The target is a cupin domain-containing protein from Actinomycetes, annotated as an (S)-ureidoglycine aminohydrolase; the sequence used may be a single domain of it. The binding site combines loops with neighbouring strands.

Target sequence: MTAVHPIPTDARNIAAMTPSAYVTADTLRAGDPKEHEMIHLSSGDEKFTVGSWRAEPYREYIESYPGDEYTRVLEGSVTLTADDGVSHTFGPGDAFTLTKGWRGEYRVDEPLLKQFAIYVP

Starting design, a helical minibinder of 63 residues: NNMTLYEASQYYQRTAKDALRKLAENGSLSEEDEEIFKEALKFLRGQSPIKATYYKSIYKELQ

Backbone model:
Amino acid sequence: MTAVHPIPTDARNIAAMTPSAYVTADTLRAGDPKEHEMIHLSSGDEKFTVGSWRAEPYREYIESYPGDEYTRVLEGSVTLTADDGVSHTFGPGDAFTLTKGWRGEYRVDEPLLKQFAIYVP
Amino acid sequence: NNMTLYEASQYYQRTAKDALRKLAENGSLSEEDEEIFKEALKFLRGQSPIKATYYKSIYKELQ
Repeated sequence: MTAVHPIPTDARNIAAMTPSAYVTADTLRAGDPKEHEMIHLSSGDEKFTVGSWRAEPYREYIESYPGDEYTRVLEGSVTLTADDGVSHTFGPGDAFTLTKGWRGEYRVDEPLLKQFAIYVP
Repeated sequence: NNMTLYEASQYYQRTAKDALRKLAENGSLSEEDEEIFKEALKFLRGQSPIKATYYKSIYKELQ
């Protein structure tokens, strides 16, 4: 069945979201992300996912990003620092992409709300 | 034996990665390790579904 899926404004309300656990002790470097997510679309083969994700300030090192991702930041900030030391900081209204295999530091300094679309081949 | 959600997710992500390491090193998994990998993916699809898909994609690549 095809459908139009409005993204609910309550994705901004943590009580309507579900705890998630993508960050682990092995990758965590500082803080406690207290992650929450809301999935808006998952394709039939589960390779394409659109969702909202929240995290409190934290820092992790990512060995290899799982897929190609588009992200729009709605609240807070995220700073991505590649292994060569080049950093990019994104705040509300900004967007960025990450490609599968990206490695580096993922840092949240202000409580983050992002919306994303990710393809995991 | 009370595991938090985060402790369980960490356990199953590590379990999946260990199975994939064995597959990469040995070219195959024992029947026992295949079941362990499948159990980990089942848990992760509920709590970290994008990670579950990621580990499954690596498994397919190593076949």

On the target, the loop around A21 and Y22 meets mainly the binder's helix 1 and the turn between helices 2 and 3. Target strand residues T49, F116 and I118 face helix 3. All structures and binding effects here are a prediction model's best guesses, and none is measured.

The first design carries T53W, in helix 3, where the threonine rests against target V120. It is predicted to underperform the starting design by a wide margin. No reliable pose emerges, perhaps because tryptophan is too bulky for this spot.

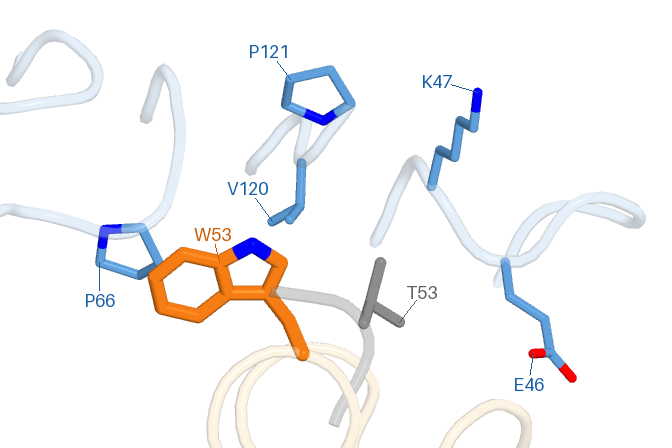
T53W near target E46, P66 and V120, with the old side chain gray, the new one orange and target residues blue. Each close-up shows one of several predicted models, with close polar atoms joined by dashes; the text counts only contacts that most of the models share.

R45Y replaces a helix 2 arginine that forms a salt bridge with target E46. My guess from the prediction is that it weakens binding. Tyrosine still touches E46 and hydrogen-bonds to it, but a neutral partner probably suits the carboxylate less than a positive one.

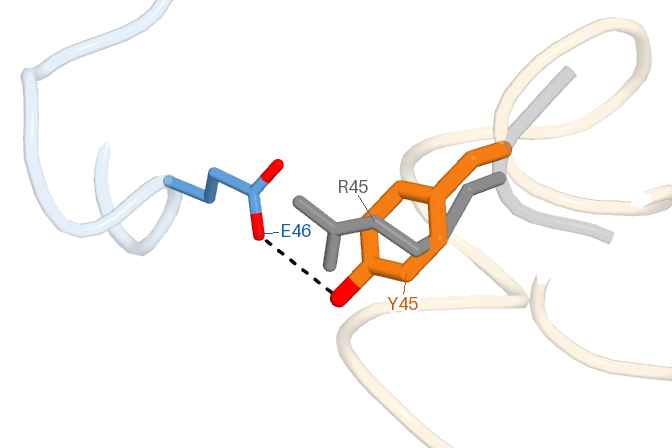
R45Y beside target E46.

I50V shortens a helix 3 side chain that sits among target Y22, T49, P66, F116 and I118. Against the best design so far, the computed outcome is about flat, and isoleucine stays. Valine keeps Y22, T49 and I118, while binder P49 picks up target I39, which may offset the lost contacts.

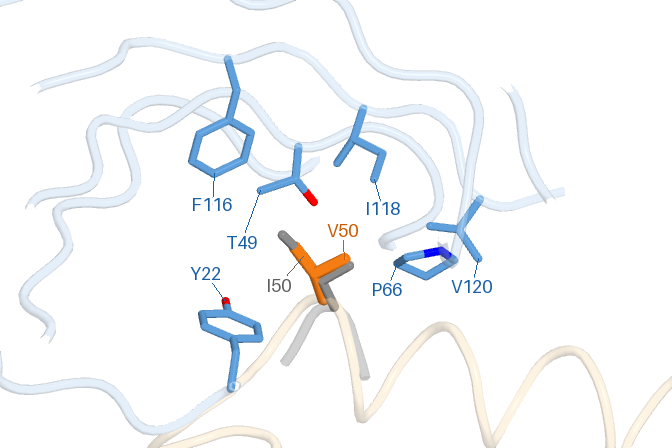
I50V among target Y22, T49, P66, F116 and I118.

I50K puts lysine in place of the same isoleucine, in that largely nonpolar patch. Computed binding is far weaker. The model finds no convincing placement, plausibly because burying a charge there is costly.

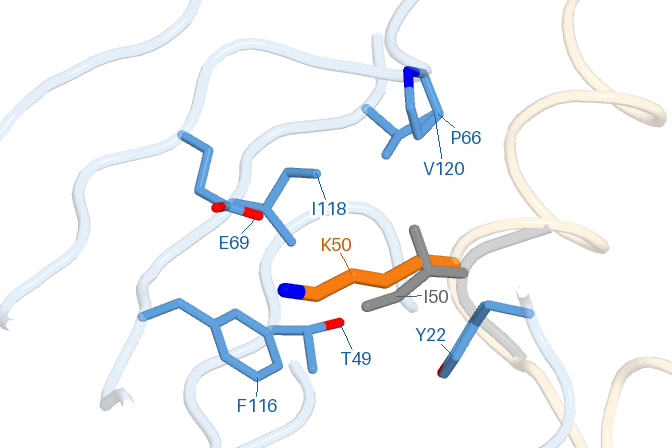
I50K laid onto the earlier design's pose, with target Y22, T49, F116 and I118.

P49F+S57M changes two helix 3 residues: the proline grazes target Y22 and E37, and the serine grazes V120 and P121. The pair is predicted to fall far below the best design so far. Its pose is uncertain, and either larger side chain could be crowding the interface.

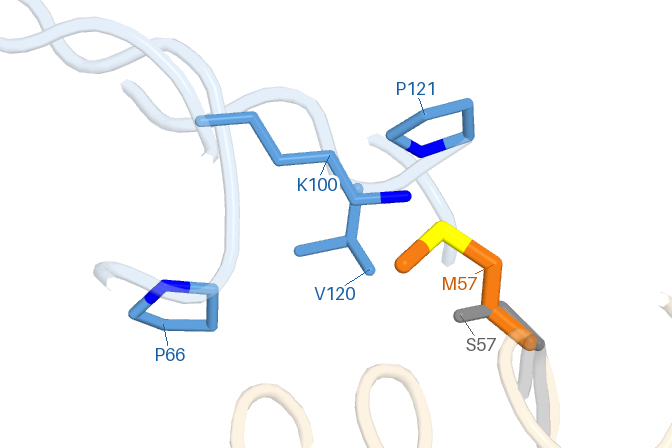
S57M laid onto the earlier design's pose, near target V120 and P121.

I50T swaps the isoleucine facing target Y22, F116 and I118 for threonine. I expect weaker binding, and no dependable pose is found. Threonine is shaped much like the tolerated valine, so its polar hydroxyl is the likely problem.

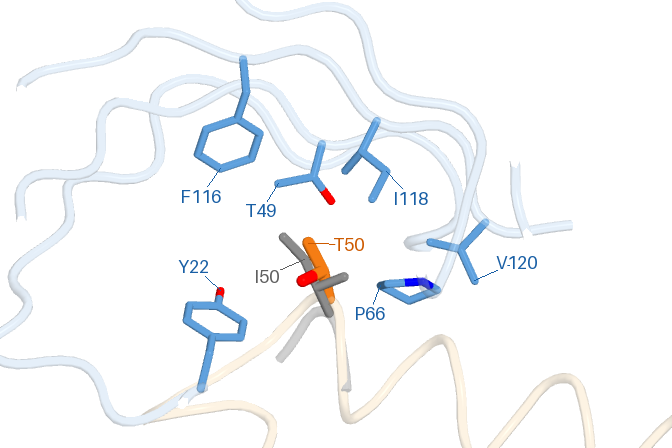
I50T with target Y22, T49, F116 and I118.

S48A alters the binder's loop, where serine hydrogen-bonds to the backbone of target A21 and leans on Y22. The computed outcome is strongly positive for binding, and this becomes the best design so far. Alanine gives up the hydrogen bond but keeps Y22. Binder S9 now packs against target A21, and binder Q13 bonds to the backbone of Y22. A small nonpolar group may let helix 1 settle more closely onto the target loop.

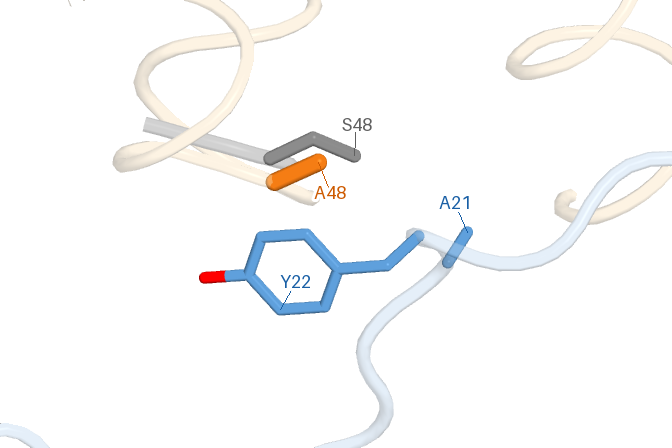
S48A beside target A21 and Y22.

With S48A carried forward, S57P+E61Y replaces the helix 3 serine that skims target V120 and P121, and a glutamate with no lasting target contact. Computed binding is much weaker. There is no trustworthy pose; proline may disrupt the helix, though its effect cannot be separated from the tyrosine's.

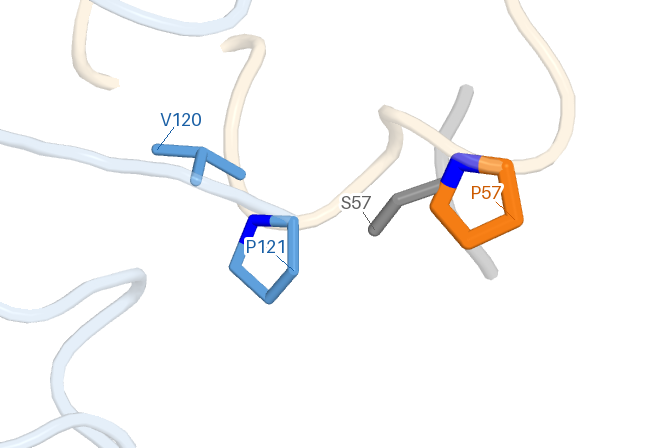
S57P laid onto the earlier design's pose, near target V120 and P121.

Q47R+Y54G changes a helix 2 glutamine whose backbone bonds to that of target A21, and a helix 3 tyrosine lying against target P66. The design is predicted to greatly underperform the best design so far. Its placement is unresolved. Glycine removes the aromatic ring and may loosen the helix, but arginine could also contribute.

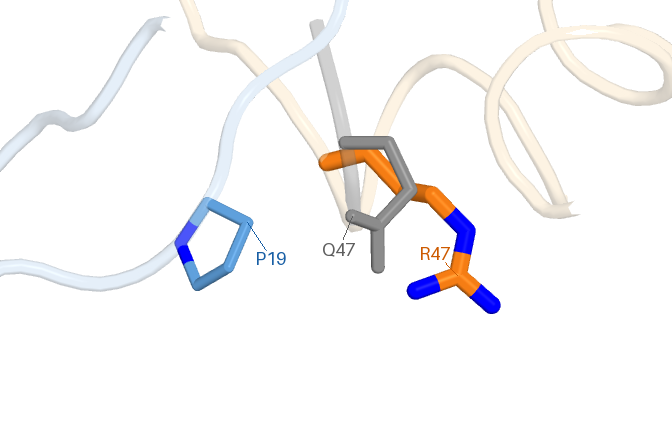
Q47R laid onto the earlier design's pose, near target P19.

R14N+A48E replaces the helix 1 arginine paired with target D26 and the loop alanine touching target Y22. My reading of the prediction is that binding weakens sharply. Asparagine only brushes D26, although binder K17 takes up a salt bridge there. Glutamate contacts target A21 and Y22 and bonds to the A21 backbone, while binder S9 loses its own bond to it. Binder Y6 shifts from target T24 and A25 to A21, and binder Q10 bonds to the backbone of target V23. Helix 1 seems to be reseated, and either replacement could be responsible.

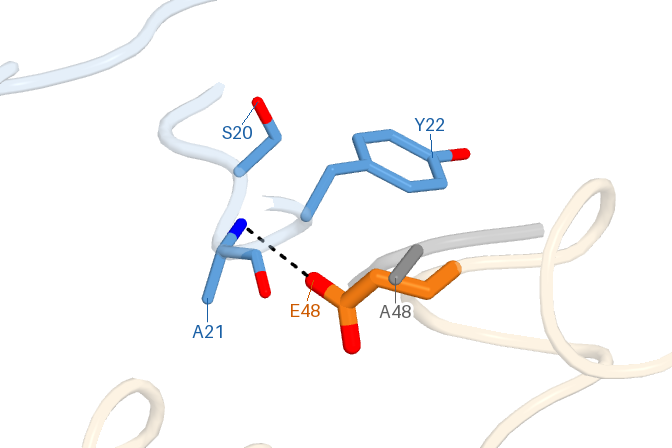
A48E beside target S20, A21 and Y22.

R45I+K56R changes the arginine that bridges to target E46 and a helix 3 lysine that just reaches the same residue. The computed outcome is negative for binding. Isoleucine makes no stable contact, binder R56 takes over the salt bridge, and binder T53 loses a hydrogen bond to the E46 backbone. Apparently a charge supplied from helix 3 is not an equal substitute.

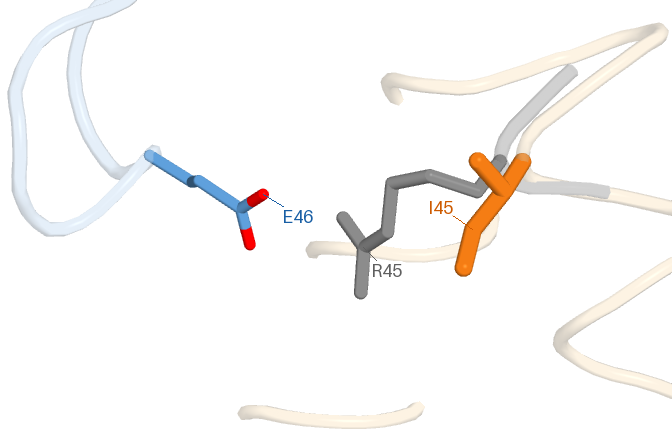
R45I beside target E46.

S9R+R45E replaces the helix 1 serine that touches and hydrogen-bonds to target A21, along with the arginine paired with target E46. Computed binding is far weaker. No firm pose results. Arginine may not fit against the target loop, and glutamate may repel E46; their shares are unknown.

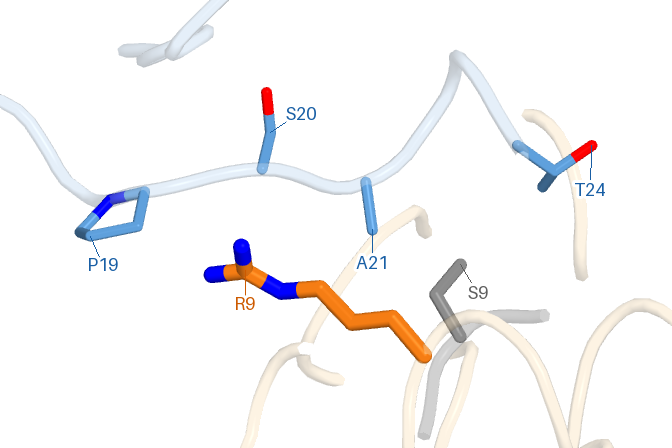
S9R near target P19, S20, A21 and T24.

Q47S+E61D shortens the glutamine whose backbone bonds to target A21 and the helix 3 glutamate that has no regular target partner. It is predicted to outperform the best design so far, and both replacements are kept. The backbone bond persists, D61 remains without a partner, and binder L5 gains contact with target S20. A smaller residue at 47 may ease the approach, but neither change is tested alone.

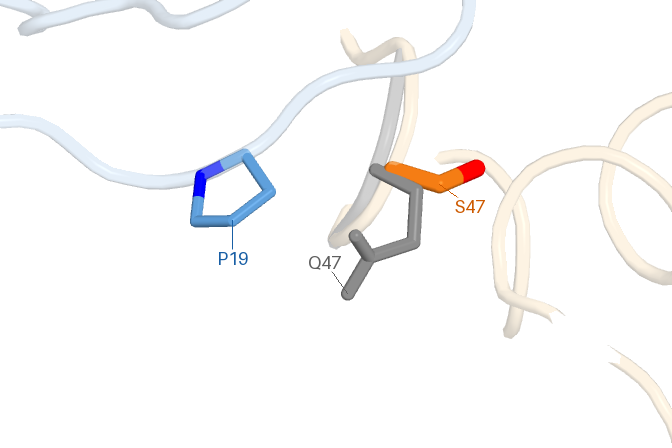
Q47S near target P19.

I50M replaces the isoleucine contacting target Y22, T49, P66, F116 and I118. My expectation is that it weakens binding. Methionine keeps all but P66. Valine loses P66 too without a clear penalty, so methionine's length or flexibility is the likelier cause.

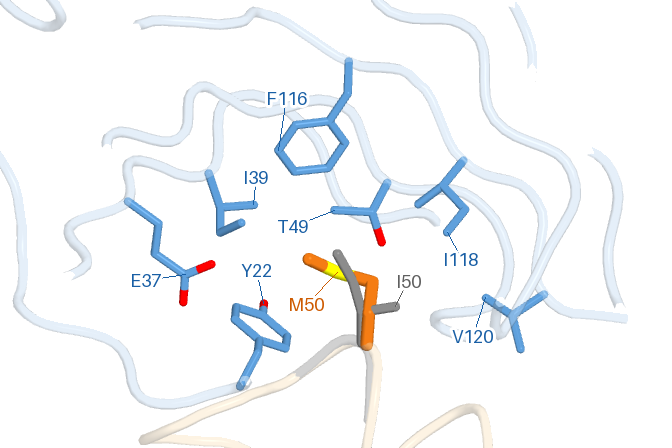
I50M among target Y22, T49, F116 and I118.

I50L exchanges that isoleucine for its isomer in the same patch. Against the best design so far, the computed effect on binding is negative. Leucine keeps the same packing partners as methionine and adds a hydrogen bond from its backbone to target Y22. Elsewhere, binder Q13 and R45 stop packing against target T24 and E46, respectively, and binder T53 loses its bond to the E46 backbone. Moving the side chain's branch point may shift how the whole binder sits.

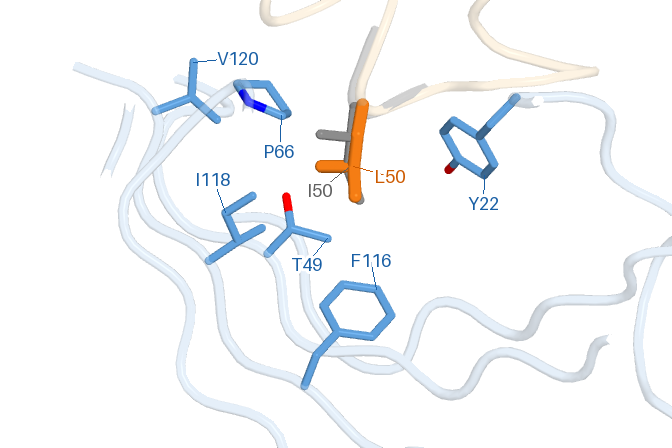
I50L among target Y22, T49, P66, F116 and I118.

Q10S+S47A changes a helix 1 glutamine that touches target T24 and A25 and bonds to the A25 backbone, plus the serine whose backbone bonds to target A21. Computed binding is tighter, and both replacements go forward. Both hydrogen bonds survive, as does the T24 contact. Binder Y6 gains target V23 and L28, while binder R45 loses packing against E46 but keeps the salt bridge. The smaller residues may let the tyrosine lie closer, though neither can be credited alone.

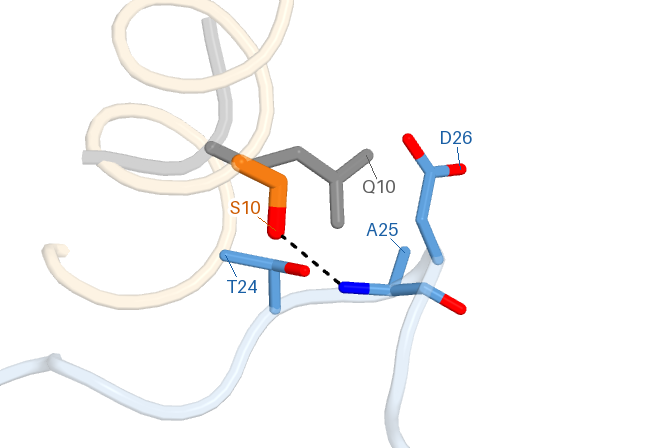
Q10S beside target T24, A25 and D26.

Y6Q replaces that helix 1 tyrosine, which lies across target V23, T24, A25 and L28 and bonds to the A25 backbone. It is predicted to roughly match the best design so far, so tyrosine stays. Glutamine makes only glancing contact with target A21, V23, L28 and P33, and binder R45 regains its packing against E46. The contacts do not explain why the loss costs so little.

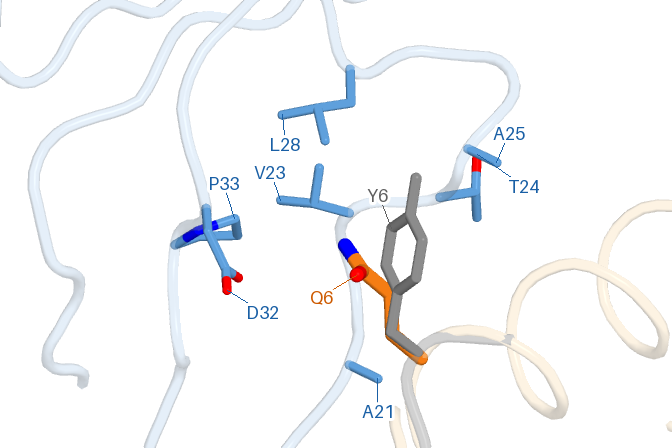
Y6Q near target V23, T24, A25 and L28.

The best design overall is Q10S+Q47A+S48A+E61D relative to the start. It ranks far above the start in predicted binding, and its interface is modelled with confidence.

Final sequence: NNMTLYEASSYYQRTAKDALRKLAENGSLSEEDEEIFKEALKFLRGAAPIKATYYKSIYKDLQ

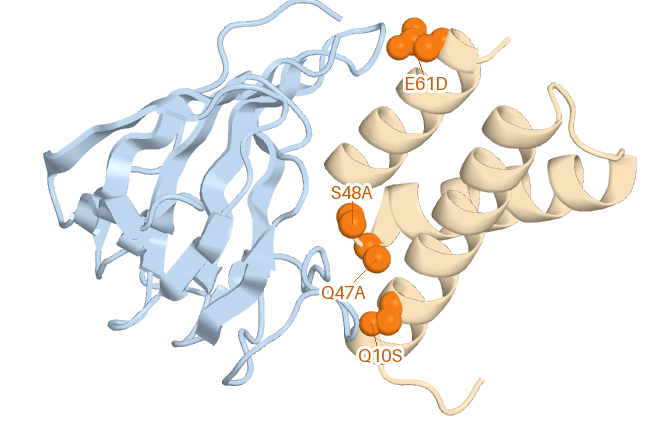
The final complex, with the target pale blue, the binder pale orange and side chains that differ from the start as orange spheres.

The predictions favor a binder that fits closely against the target loop from P19 to D26 and covers the adjacent nonpolar patch. Binder positions 9, 10 and 13, and the backbone of 47, hydrogen-bond to the loop's backbone. Alanine at 48, against target Y22, is the clearest single gain. Small residues at 10 and 47 are also favored, though only in paired replacements, while position 6 accepts tyrosine or glutamine.

Binder position 50 does best with a nonpolar, beta-branched side chain, isoleucine or valine, against target Y22, T49 and I118. Arginine at 45 is the preferred partner for target E46. Binder R14 against target D26 and binder Y54 against target P66 are worth retaining, on less direct evidence. The predictions argue against polar, charged or differently shaped residues at 50 and against tryptophan at 53. More tentatively, they disfavor bulk at 9, 49 and 57, acidic residues at 45 and 48, and new proline or glycine residues within helix 3.